# Self-Test: Mutations in a Minibinder Against a HAD Superfamily Hydrolase

The target is a HAD superfamily hydrolase (TIGR01509 family) from Prolixibacteraceae; the sequence shown may be one domain of it.

Target sequence: MTFKAVIFDFNGTLFWDTPFHNKAWDLFLERYQLPLTDQEKDEKIHGKPNKAIFNALFNREVSTEELTGFIYEKEKLYQEICLREQQNLADGVPELLNFLKQQQIDYTIATSAEINNLRFFFKQFKLDKWFDPERVVFDDGVLPGKPQPDSFQKAMNVLNCAPEECIIFEDSIAGIQAAEAAGAGKIIIVNSTGADYSQYKHEVIESFLDLDKNFFRSN

Starting design, a 63-residue minibinder: MRKELSPERVKELLEFGKELGIPEEEVLDYIDFRAWVANQQDEFNEETAFKAVKRFVERKAKR

Here is the predicted structure of the unmutated complex.
């Protein structure tokens, strides 16, 4: 089987940032005096779109103006934590990207991050070393989000590859579902959090250092 | 991408930010962020957005 291209999710995949998102939510909840149990965070925050999260947290329909302010505030808390913690891409990621470049295998990012966070990541990790920012698929507010396949389909178009020719790296249930719906030739699950993926038949890696690069070279 | 401030309004906000010592990048990031939220809601009011960005710049300048 010959793979022509690779599409990476970013958060939880190339950058293992779940603890920093969790800490940002904890700081936000503390600031607004909204104590939640771990179960309530799972119910109200995890895997939810931003408007649904803030509606649930404040128990009402938030306005567009309020939503804008809350999201911006929470994302700035997250960015401050990332800067404080002196973050790096996941171990083995630079080596993999250099290898793909050397092998002339095309690649890009398809992320649920919006433009403010994407700019932050490009600056923080110097992603322009490997990625063309004009080829990265991100949440522009119009593109349907994961688990819809649209972000991966757009990335496949950017890379000029058929779905069966693409490998997708993902860590989230919504992202895996999006990749399956997009018809990816191979999906590799990055287990950055210790989650249970036993119900999936896709390959699971717990480090990019463990990845066998020979299957990229189909002969 | 039609739900956005006019180029004239963006220029005004960038100049206002410059007068208050706020980097263009920060003003543009907030403008883009507001457009992103507006697209998700399928609503946009240019005057409301302009005033909100102006208040953001003012608050940022004060800390």
């Amino acid at each position: 089987m010959t793979f022509k291209a690779v599409i990476f999710d970013f958060n939880g995949t190339l950058f293992w940032d779940t603890p920093f998102h969790n800490k940002a939510w904890d700081l936000f909840l503390e600031r607004y005096q909204l104590p939640l149990t771990d179960q309530e965070k799972d119910e109200k925050i995890h895997g939810k779109p931003n408007k649904a999260i803030f509606n649930a947290l404040f128990n009402r329909e938030v306005s567009t103006e309020e939503l804008t302010g809350f999201i911006y505030e929470k994302e700035k808390l997250y960015q401050e934590i990332c800067l404080r913690e002196q973050q790096n891409l996941a171990d083995g990621v630079p080596e993999l990207l250099n290898f793909l470049k050397q092998q002339q295998i095309d690649y890009t990012i398809a992320t649920s991050a919006e433009i403010n966070n994407l700019r932050f990541f490009f600056k923080q990790f110097k992603l322009d070393k490997w990625f063309d920012p004009e080829r990265v698929v991100f949440d522009d507010g119009v593109l349907p989000g994961k688990p819809q396949p649209d972000s991966f389909q757009k990335a496949m178009n950017v890379l000029n590859c058929a779905p069966e020719e693409c490998i997708i790296f993902e860590d989230s249930i919504a992202g895996i579902q999006a990749a399956e719906a997009a018809g990816a030739g191979k999906i590799i699950i990055v287990n950055s959090t210790g989650a249970d993926y036993s119900q999936y038949k896709h390959e699971v890696i717990e480090s990019f250092l463990d990845l066998d690069k020979n299957f990229f070279r189909s002969n | 991408m039609r739900k956005e401030l006019s180029p004239e309004r963006v220029k005004e906000l960038l100049e206002f930010g410059k007068e208050l010592g706020i980097p263009e990048e920060e003003v543009l990031d907030y403008i883009d962020f507001r457009a992103w939220v507006a697209n998700q809601q399928d609503e946009f009011n240019e005057e409301t957005a302009f005033k909100a960005v102006k208040r953001f710049v003012e608050r940022k300048a004060k800390r």

Nothing here has been measured in a binding experiment: the structures and the effects of every mutation are computed predictions.

1. What happens to binding if we go with D32W, in helix 2 of the binder?
Prediction: It improves, by a large margin, and W32 joins the baseline. The starting design has no reliably modelled placement on the target, so there are no trustworthy old contacts for D32. With the mutation a placement emerges, and the binder's W32 lies against the target's E114, I115, F138 and D140. A likely reason is that a broad aromatic side chain offers far more nonpolar surface than a small charged one.

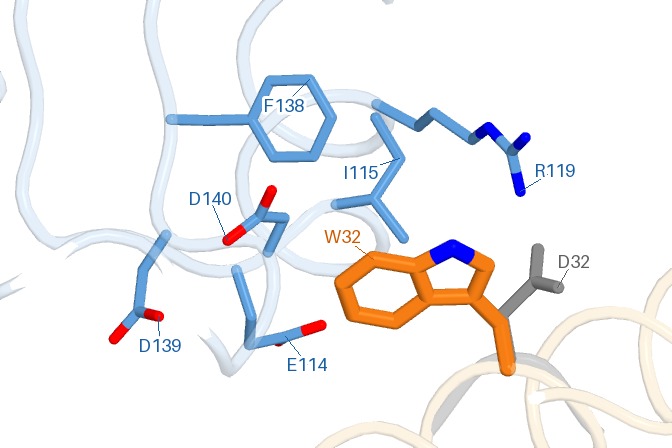
Close-up of D32W, with the old side chain in gray, the new one in orange and the target's E114, I115, R119, F138, D139 and D140 in blue. Here and below, any dashes link polar atoms that lie close in one sampled model; a bond that most other predictions lack is treated as absent in the text.

2. Explain how F33E, next to W32 in helix 2, changes binding to the target.
Prediction: It erodes binding, and the baseline stays as it was. The binder's F33 sits against the target's T68, I71, Y72 and E114. E33 appears in a different pose, touching I115, N116 and R119, with an H-bond to N116 and a salt bridge with R119. These new polar contacts don't appear to make up for the loss, probably because a charged side chain cannot replace the nonpolar contact F33 makes with I71 and Y72.

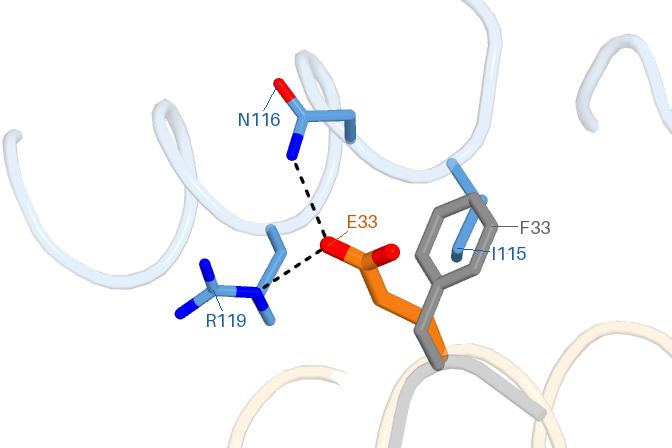
Close-up of F33E, with the old binder laid onto the new pose and the target's I115, N116 and R119 drawn.

3. Would the Y30W + F33W variant, with both mutations in helix 2, hurt the binder's grip on the target?
Prediction: Yes, it would weaken binding, and by a lot, so neither mutation is kept. The contacts hardly show why. At position 30, tryptophan touches the same target residues as tyrosine did, T68 and Y72. At position 33, it keeps I71, Y72 and E114, gains E75 and N116, and gives up T68. Perhaps the extra bulk fits poorly, but the model doesn't show this directly, and the two mutations can't be separated.

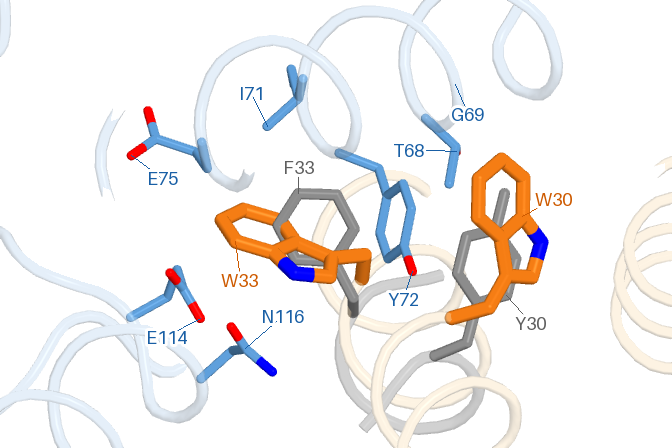
Close-up of Y30W and F33W, with the target's T68, G69, I71, Y72, E75, E114 and N116 drawn.

4. Predict the direction in which Q41E, near the end of helix 2, shifts affinity for the target.
Prediction: Downward; affinity likely drops, and Q41 stays in the baseline. The binder's Q41 has an H-bond to the target's K51 and rests against L67. E41 forms a salt bridge with K51 but no longer touches L67. Opposite charges attract, yet a charged side chain also pays a price for giving up water, which may be why the trade is predicted to fall short.

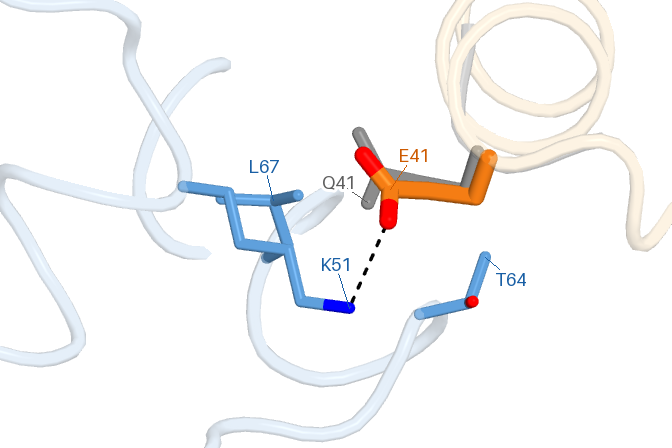
Close-up of Q41E, with the target's K51, T64 and L67 drawn.

5. Say whether A38Q + Q41W + R55K, two mutations in helix 2 and one in helix 3, hurts or helps the binder's binding to the target.
Prediction: Hurts, badly; the baseline is unchanged. Position 38 only grazes the target's T64 before and after. W41 still touches K51 and L67 but has no H-bond to K51. R55 has a salt bridge with the target's E65, whereas K55 makes no lasting contact despite keeping the positive charge. Elsewhere, the binder's Y30 loses T68 and its Q40 loses an H-bond to D139. The bulk of W41 may disturb its surroundings, but the trio can't be untangled.

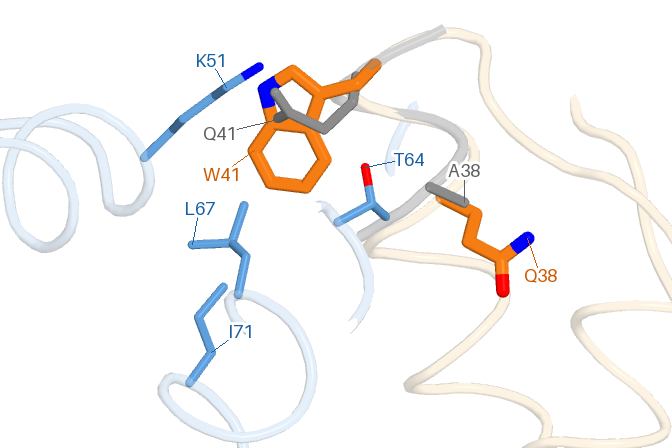
Close-up of A38Q and Q41W, with the target's K51, T64, L67 and I71 drawn.

6. What happens to binding if we go with Y30R + R55D, one mutation in helix 2 and one in helix 3?
Prediction: Binding gets much weaker, and the baseline holds. The model no longer settles on a trustworthy placement, so the new contacts can't be read. In the baseline, the binder's Y30 lies against the target's T68 and Y72, and R55 forms a salt bridge with E65. R55D puts a negative charge where it would face another negative charge, a plausible source of repulsion. Y30R also removes an aromatic ring, so the blame can't be assigned.

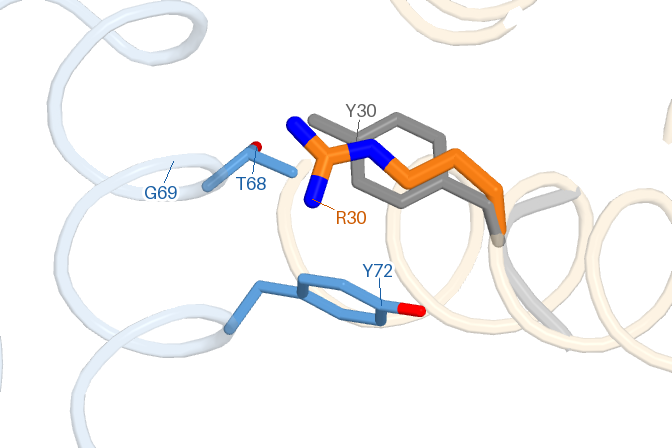
Close-up of Y30R, with the variant laid onto the earlier design's pose and the target's T68, G69 and Y72 drawn.

7. Explain how W36G + A38L + Q41S, all in helix 2, changes binding to the target.
Prediction: It erodes binding severely, and nothing is carried forward. The variant has no dependable modelled pose. In the baseline, the binder's W36 is richly connected: it touches the target's E114, D139, D140 and G141, and has H-bonds to both the side chain and the backbone of D139. Glycine has no side chain to do any of this, which probably matters, although A38L and the loss of Q41's contacts with K51 and L67 may contribute.

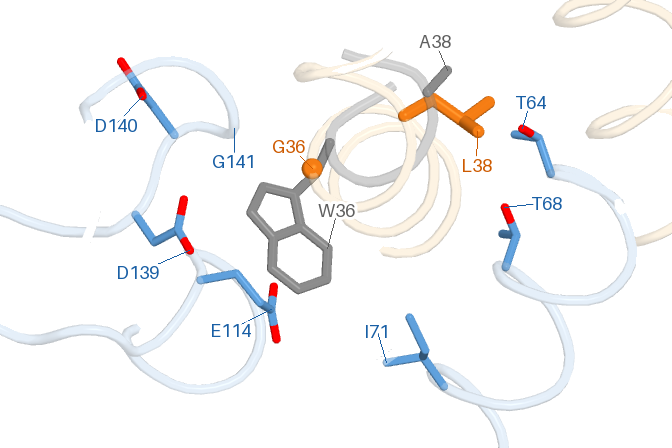
Close-up of W36G and A38L, with the variant laid onto the earlier design's pose and the target's T64, T68, I71, E114, D139, D140 and G141 drawn.

8. Would the M1Q + E43Y variant, with both mutations in loops, hurt the binder's grip on the target?
Prediction: Yes, it would weaken binding by a wide margin, and the baseline remains. The binder's M1 has only slight contact with the target's V142, while E43 has an H-bond to T64. Once both are changed, the modelled placement can't be trusted. So large a predicted loss is more than these modest contacts explain, and the pair leaves open which mutation is responsible.

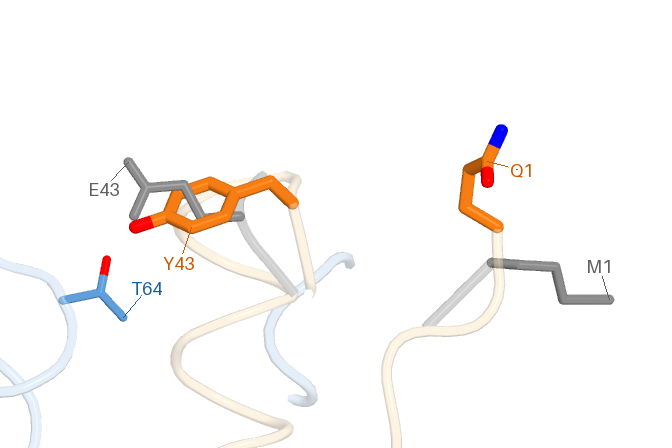
Close-up of M1Q and E43Y, with the variant laid onto the earlier design's pose and the target's T64 drawn.

9. Predict the direction in which N39I + Q41I, both in helix 2, shifts affinity for the target.
Prediction: Downward; affinity likely drops a long way, and both old residues stay. The binder's N39 touches the target's V142, while I39 touches G141 instead. I41 contacts K51 and T64 but loses L67 and the H-bond to K51, which a purely nonpolar side chain cannot make. The damage spreads: the binder's R2 loses V142 and its H-bond to the backbone of D140, and D29 loses its backbone H-bond to N116. This suggests a disturbed fit, with the cause shared or unknown.

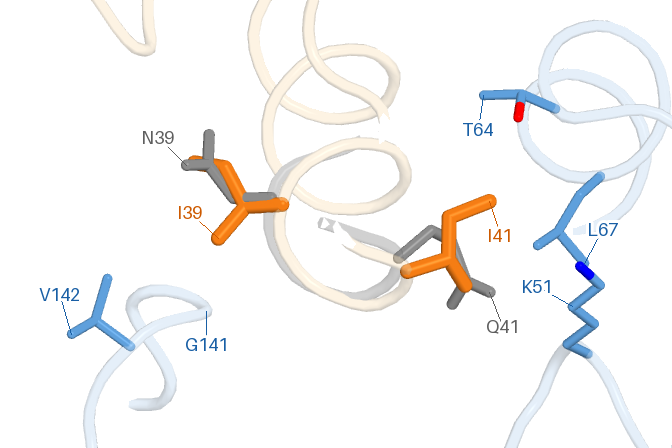
Close-up of N39I and Q41I, with the target's K51, T64, L67, G141 and V142 drawn.

10. Say whether M1T + R55I, one mutation in the first loop and one in helix 3, hurts or helps the binder's binding to the target.
Prediction: Neither; binding is about the same, and the baseline keeps M1 and R55. T1 loses M1's faint contact with the target's V142. I55 has no charge, so R55's salt bridge with the target's E65 disappears. The flat outcome suggests that this salt bridge adds little net binding here, perhaps because charged groups must give up water to pair.

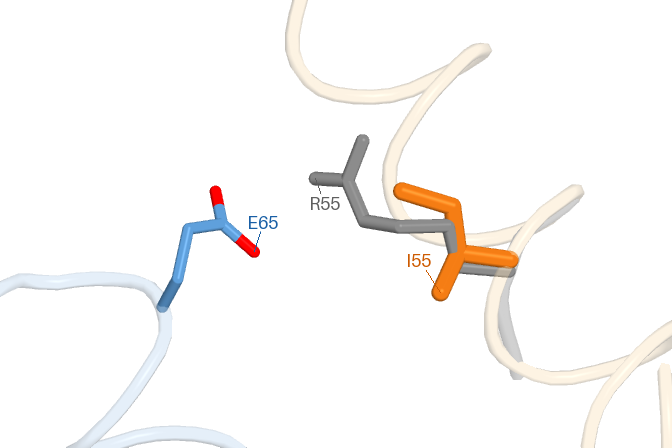
Close-up of R55I, with the target's E65 drawn.

11. What happens to binding if we go with W36N + F56L, one mutation in helix 2 and one in helix 3?
Prediction: Binding gets weaker, and the baseline is kept. The binder's N36 retains only the contact with the target's G141, losing E114, D140 and everything W36 had with D139. L56 touches T68 rather than Y72. The binder's E26 gains contact and an H-bond with Y72, and D29 also reaches Y72, but D29's backbone H-bond to N116 is lost, as are the contacts of Y30 and F33 with T68. The much smaller side chain at 36 is a likely contributor, though F56L may share the blame.

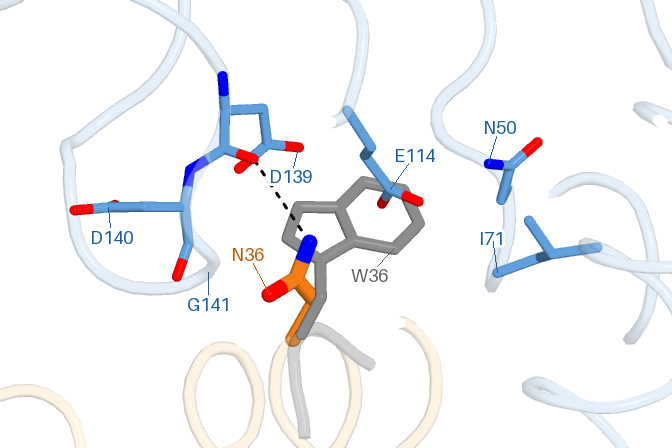
Close-up of W36N, with the target's N50, I71, E114, D139, D140 and G141 drawn.

12. Explain how F33T, in helix 2, changes binding to the target.
Prediction: It erodes binding strongly, so F33 stays. The pose shifts, and the binder's T33 touches only the target's I115, where F33 had T68, I71, Y72 and E114. Threonine is small and partly polar, so it probably offers too little nonpolar surface to hold the original arrangement.

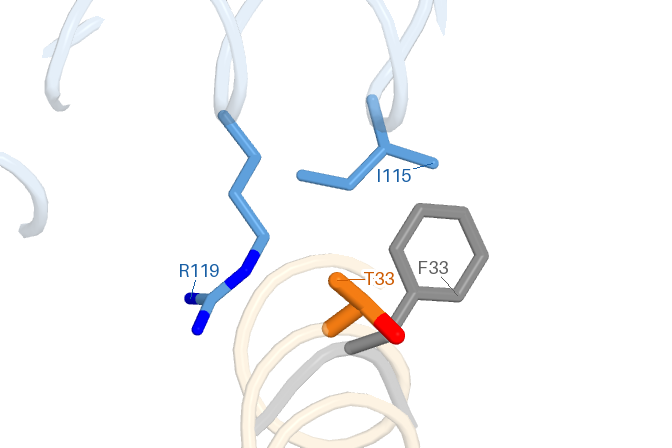
Close-up of F33T, with the old binder laid onto the new pose and the target's I115 and R119 drawn.

13. Would the Q41N + E43A + A52E variant, with mutations in helix 2, a loop and helix 3, hurt the binder's grip on the target?
Prediction: No, it would improve it, and all three mutations enter the baseline. Yet the direct contacts look no better. N41 only brushes the target's K51 and L67, A43 loses the H-bond to T64, and E52 lies against E65 despite the matching negative charge. Elsewhere, the binder's R59 gains a salt bridge with E65, and D29 swaps its salt bridge with R119 for one with K76, while F33 loses T68. The new R59 pairing may help, but the contacts don't settle which mutation matters.

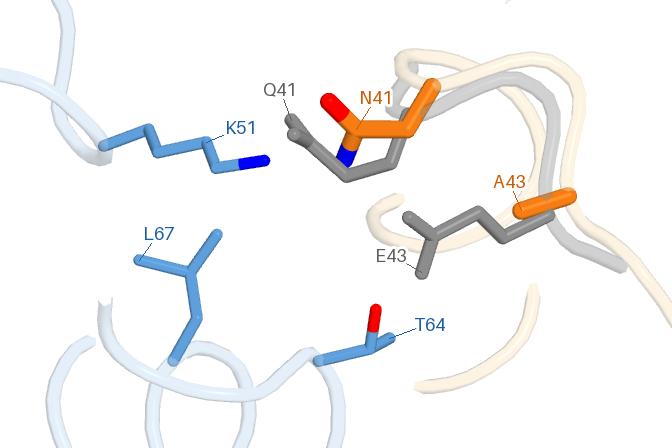
Close-up of Q41N and E43A, with the target's K51, T64 and L67 drawn.

14. Predict the direction in which Y30R + E52P + F56Q, one mutation in helix 2 and two in helix 3, shifts affinity for the target.
Prediction: Downward; affinity likely drops steeply, and the baseline is untouched. No reliable placement survives. The old contacts were Y30 with the target's T68 and Y72, E52 with E65, and F56 with Y72. Proline tends to disrupt helices, so E52P may well damage helix 3, but the other two mutations also remove aromatic rings, and the three effects can't be told apart.

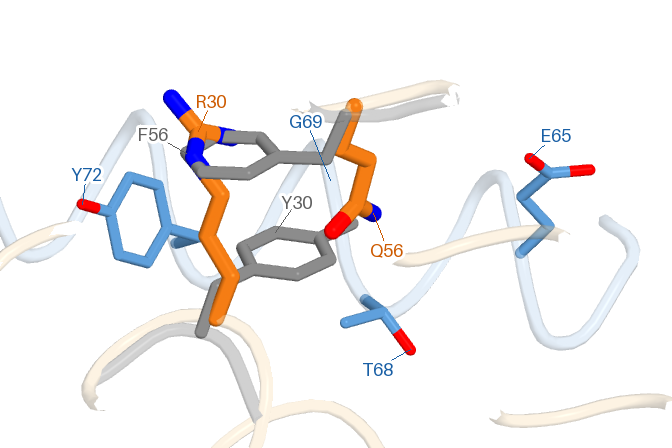
Close-up of Y30R and F56Q, with the variant laid onto the earlier design's pose and the target's E65, T68, G69 and Y72 drawn.

15. Say whether E52Q + R55F, both in helix 3, hurts or helps the binder's binding to the target.
Prediction: Hurts, by a large margin; E52 and R55 remain. Q52 removes the like charge beside the target's E65, makes an H-bond to that residue's backbone and also reaches T68. F55 makes no lasting contact, so R55's salt bridge with E65 is gone. The binder's R59 also loses its salt bridge with E65, while R34 gains one. D29 switches from K76 to R119, and F33 regains T68. With gains and losses this mixed, the contacts don't explain the size of the predicted drop.

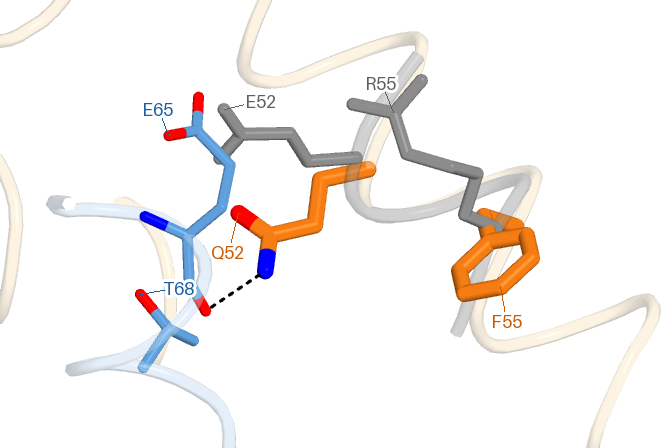
Close-up of E52Q and R55F, with the target's E65 and T68 drawn.

16. What happens to binding if we go with F33M + R34V, neighbors in helix 2?
Prediction: It improves, and both mutations join the baseline. The binder's M33 keeps the target's I71 and Y72 and adds T68, while giving up F33's contacts with E75 and E114. V34 touches T68, just as R34 did. The binder's W32 loses D140. Methionine is nonpolar, as phenylalanine is, which probably suits I71 and Y72, and valine contacts T68 without carrying a charge. The two contributions aren't separated.

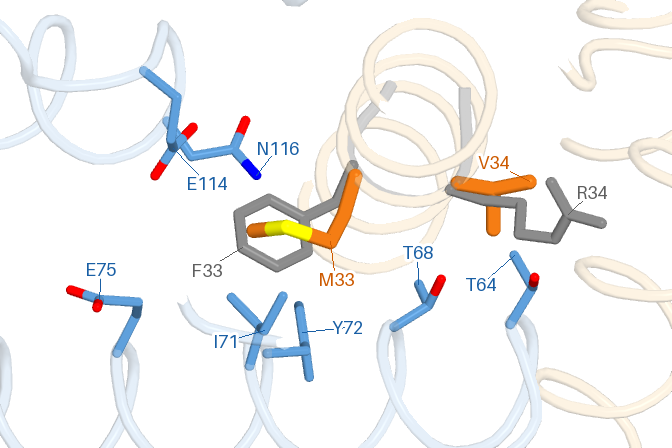
Close-up of F33M and R34V, with the target's T64, T68, I71, Y72, E75, E114 and N116 drawn.

17. Explain how D29Y + W36T + N41E, all in helix 2, changes binding to the target.
Prediction: It erodes binding heavily, and the baseline stands. The model gives no pose worth reading. In the baseline, the binder's D29 has a salt bridge with the target's K76 and a backbone H-bond to N116. W36 touches I71, E114, D139, D140 and G141 and has H-bonds to D139, while N41 has no lasting contact. Threonine is far too small to match tryptophan's reach, a probable factor, but D29Y also removes a charge that was paired.

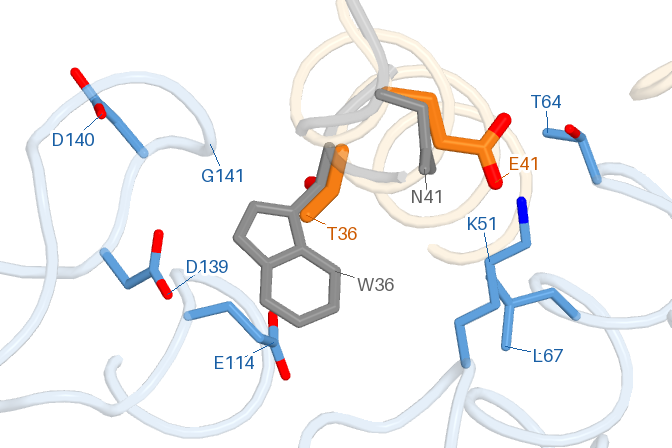
Close-up of W36T and N41E, with the variant laid onto the earlier design's pose and the target's K51, T64, L67, E114, D139, D140 and G141 drawn.

18. Would the R2F variant, mutated in the first loop, hurt the binder's grip on the target?
Prediction: No, binding should hold steady, so the baseline keeps R2. The binder's R2 has an H-bond to the backbone of the target's D140 and touches D140 and V142. F2 loses the H-bond but keeps both contacts and adds G141. The binder's W32 also gains an H-bond to E114 and contacts with N116 and D140. Nonpolar contact probably stands in for the lost polar one, with little net change.

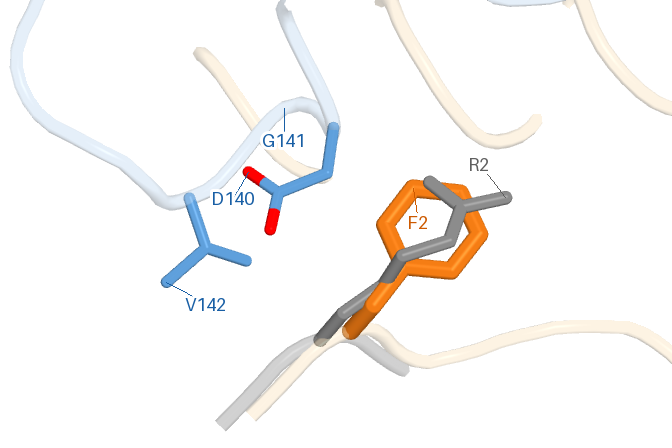
Close-up of R2F, with the target's D140, G141 and V142 drawn.

The best design overall is the baseline left after the last question. It carries D32W, F33M, R34V, Q41N, E43A and A52E, and is predicted to bind far better than the starting design.

Final design: MRKELSPERVKELLEFGKELGIPEEEVLDYIWMVAWVANQNDAFNEETAFKEVKRFVERKAKR

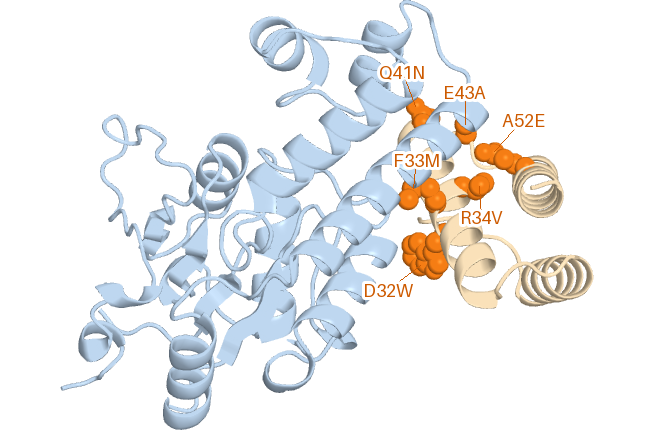
The whole final complex, with the target in pale blue, the binder in pale orange and the side chains that differ from the start shown as orange spheres.

## What this target wants from a binder

The predictions favor a binder whose helix 2 carries most of the interface, with helix 3 and the first loop in support. Position 32 has the clearest lesson: tryptophan replacing aspartate, tested alone, brings a large predicted gain. Position 33 wants a nonpolar side chain against the target's I71 and Y72. Glutamate and threonine each lose there on their own, and methionine does well alongside R34V. Tryptophan loses there, but only alongside Y30W, so size remains an open question.

Keep W36, which reaches the target's I71, E114, D139, D140 and G141. Glycine, asparagine and threonine all accompany predicted losses there, though always with other mutations. Y30 and F56, which meet the target's Y72, also look worth keeping, with the same doubt. D29 pairs with the target's K76, and its one replacement was in a losing trio.

At position 41, avoid glutamate: alone it weakens predicted binding, even with a salt bridge to the target's K51. Asparagine is acceptable in the company of E43A and A52E. Near the target's E65, positive side chains at 55 and 59 make sensible partners, but the salt bridge from R55 seems dispensable, since R55I with M1T changes little. E52 sits beside E65 despite its like charge, and the contacts don't explain why its trio gains. Proline in helix 3 is a poor bet on general grounds. At position 2, arginine and phenylalanine are predicted to serve about equally well.

The broader lesson is to secure nonpolar contact along helix 2 first, and not to assume that an added H-bond or salt bridge will repay its loss.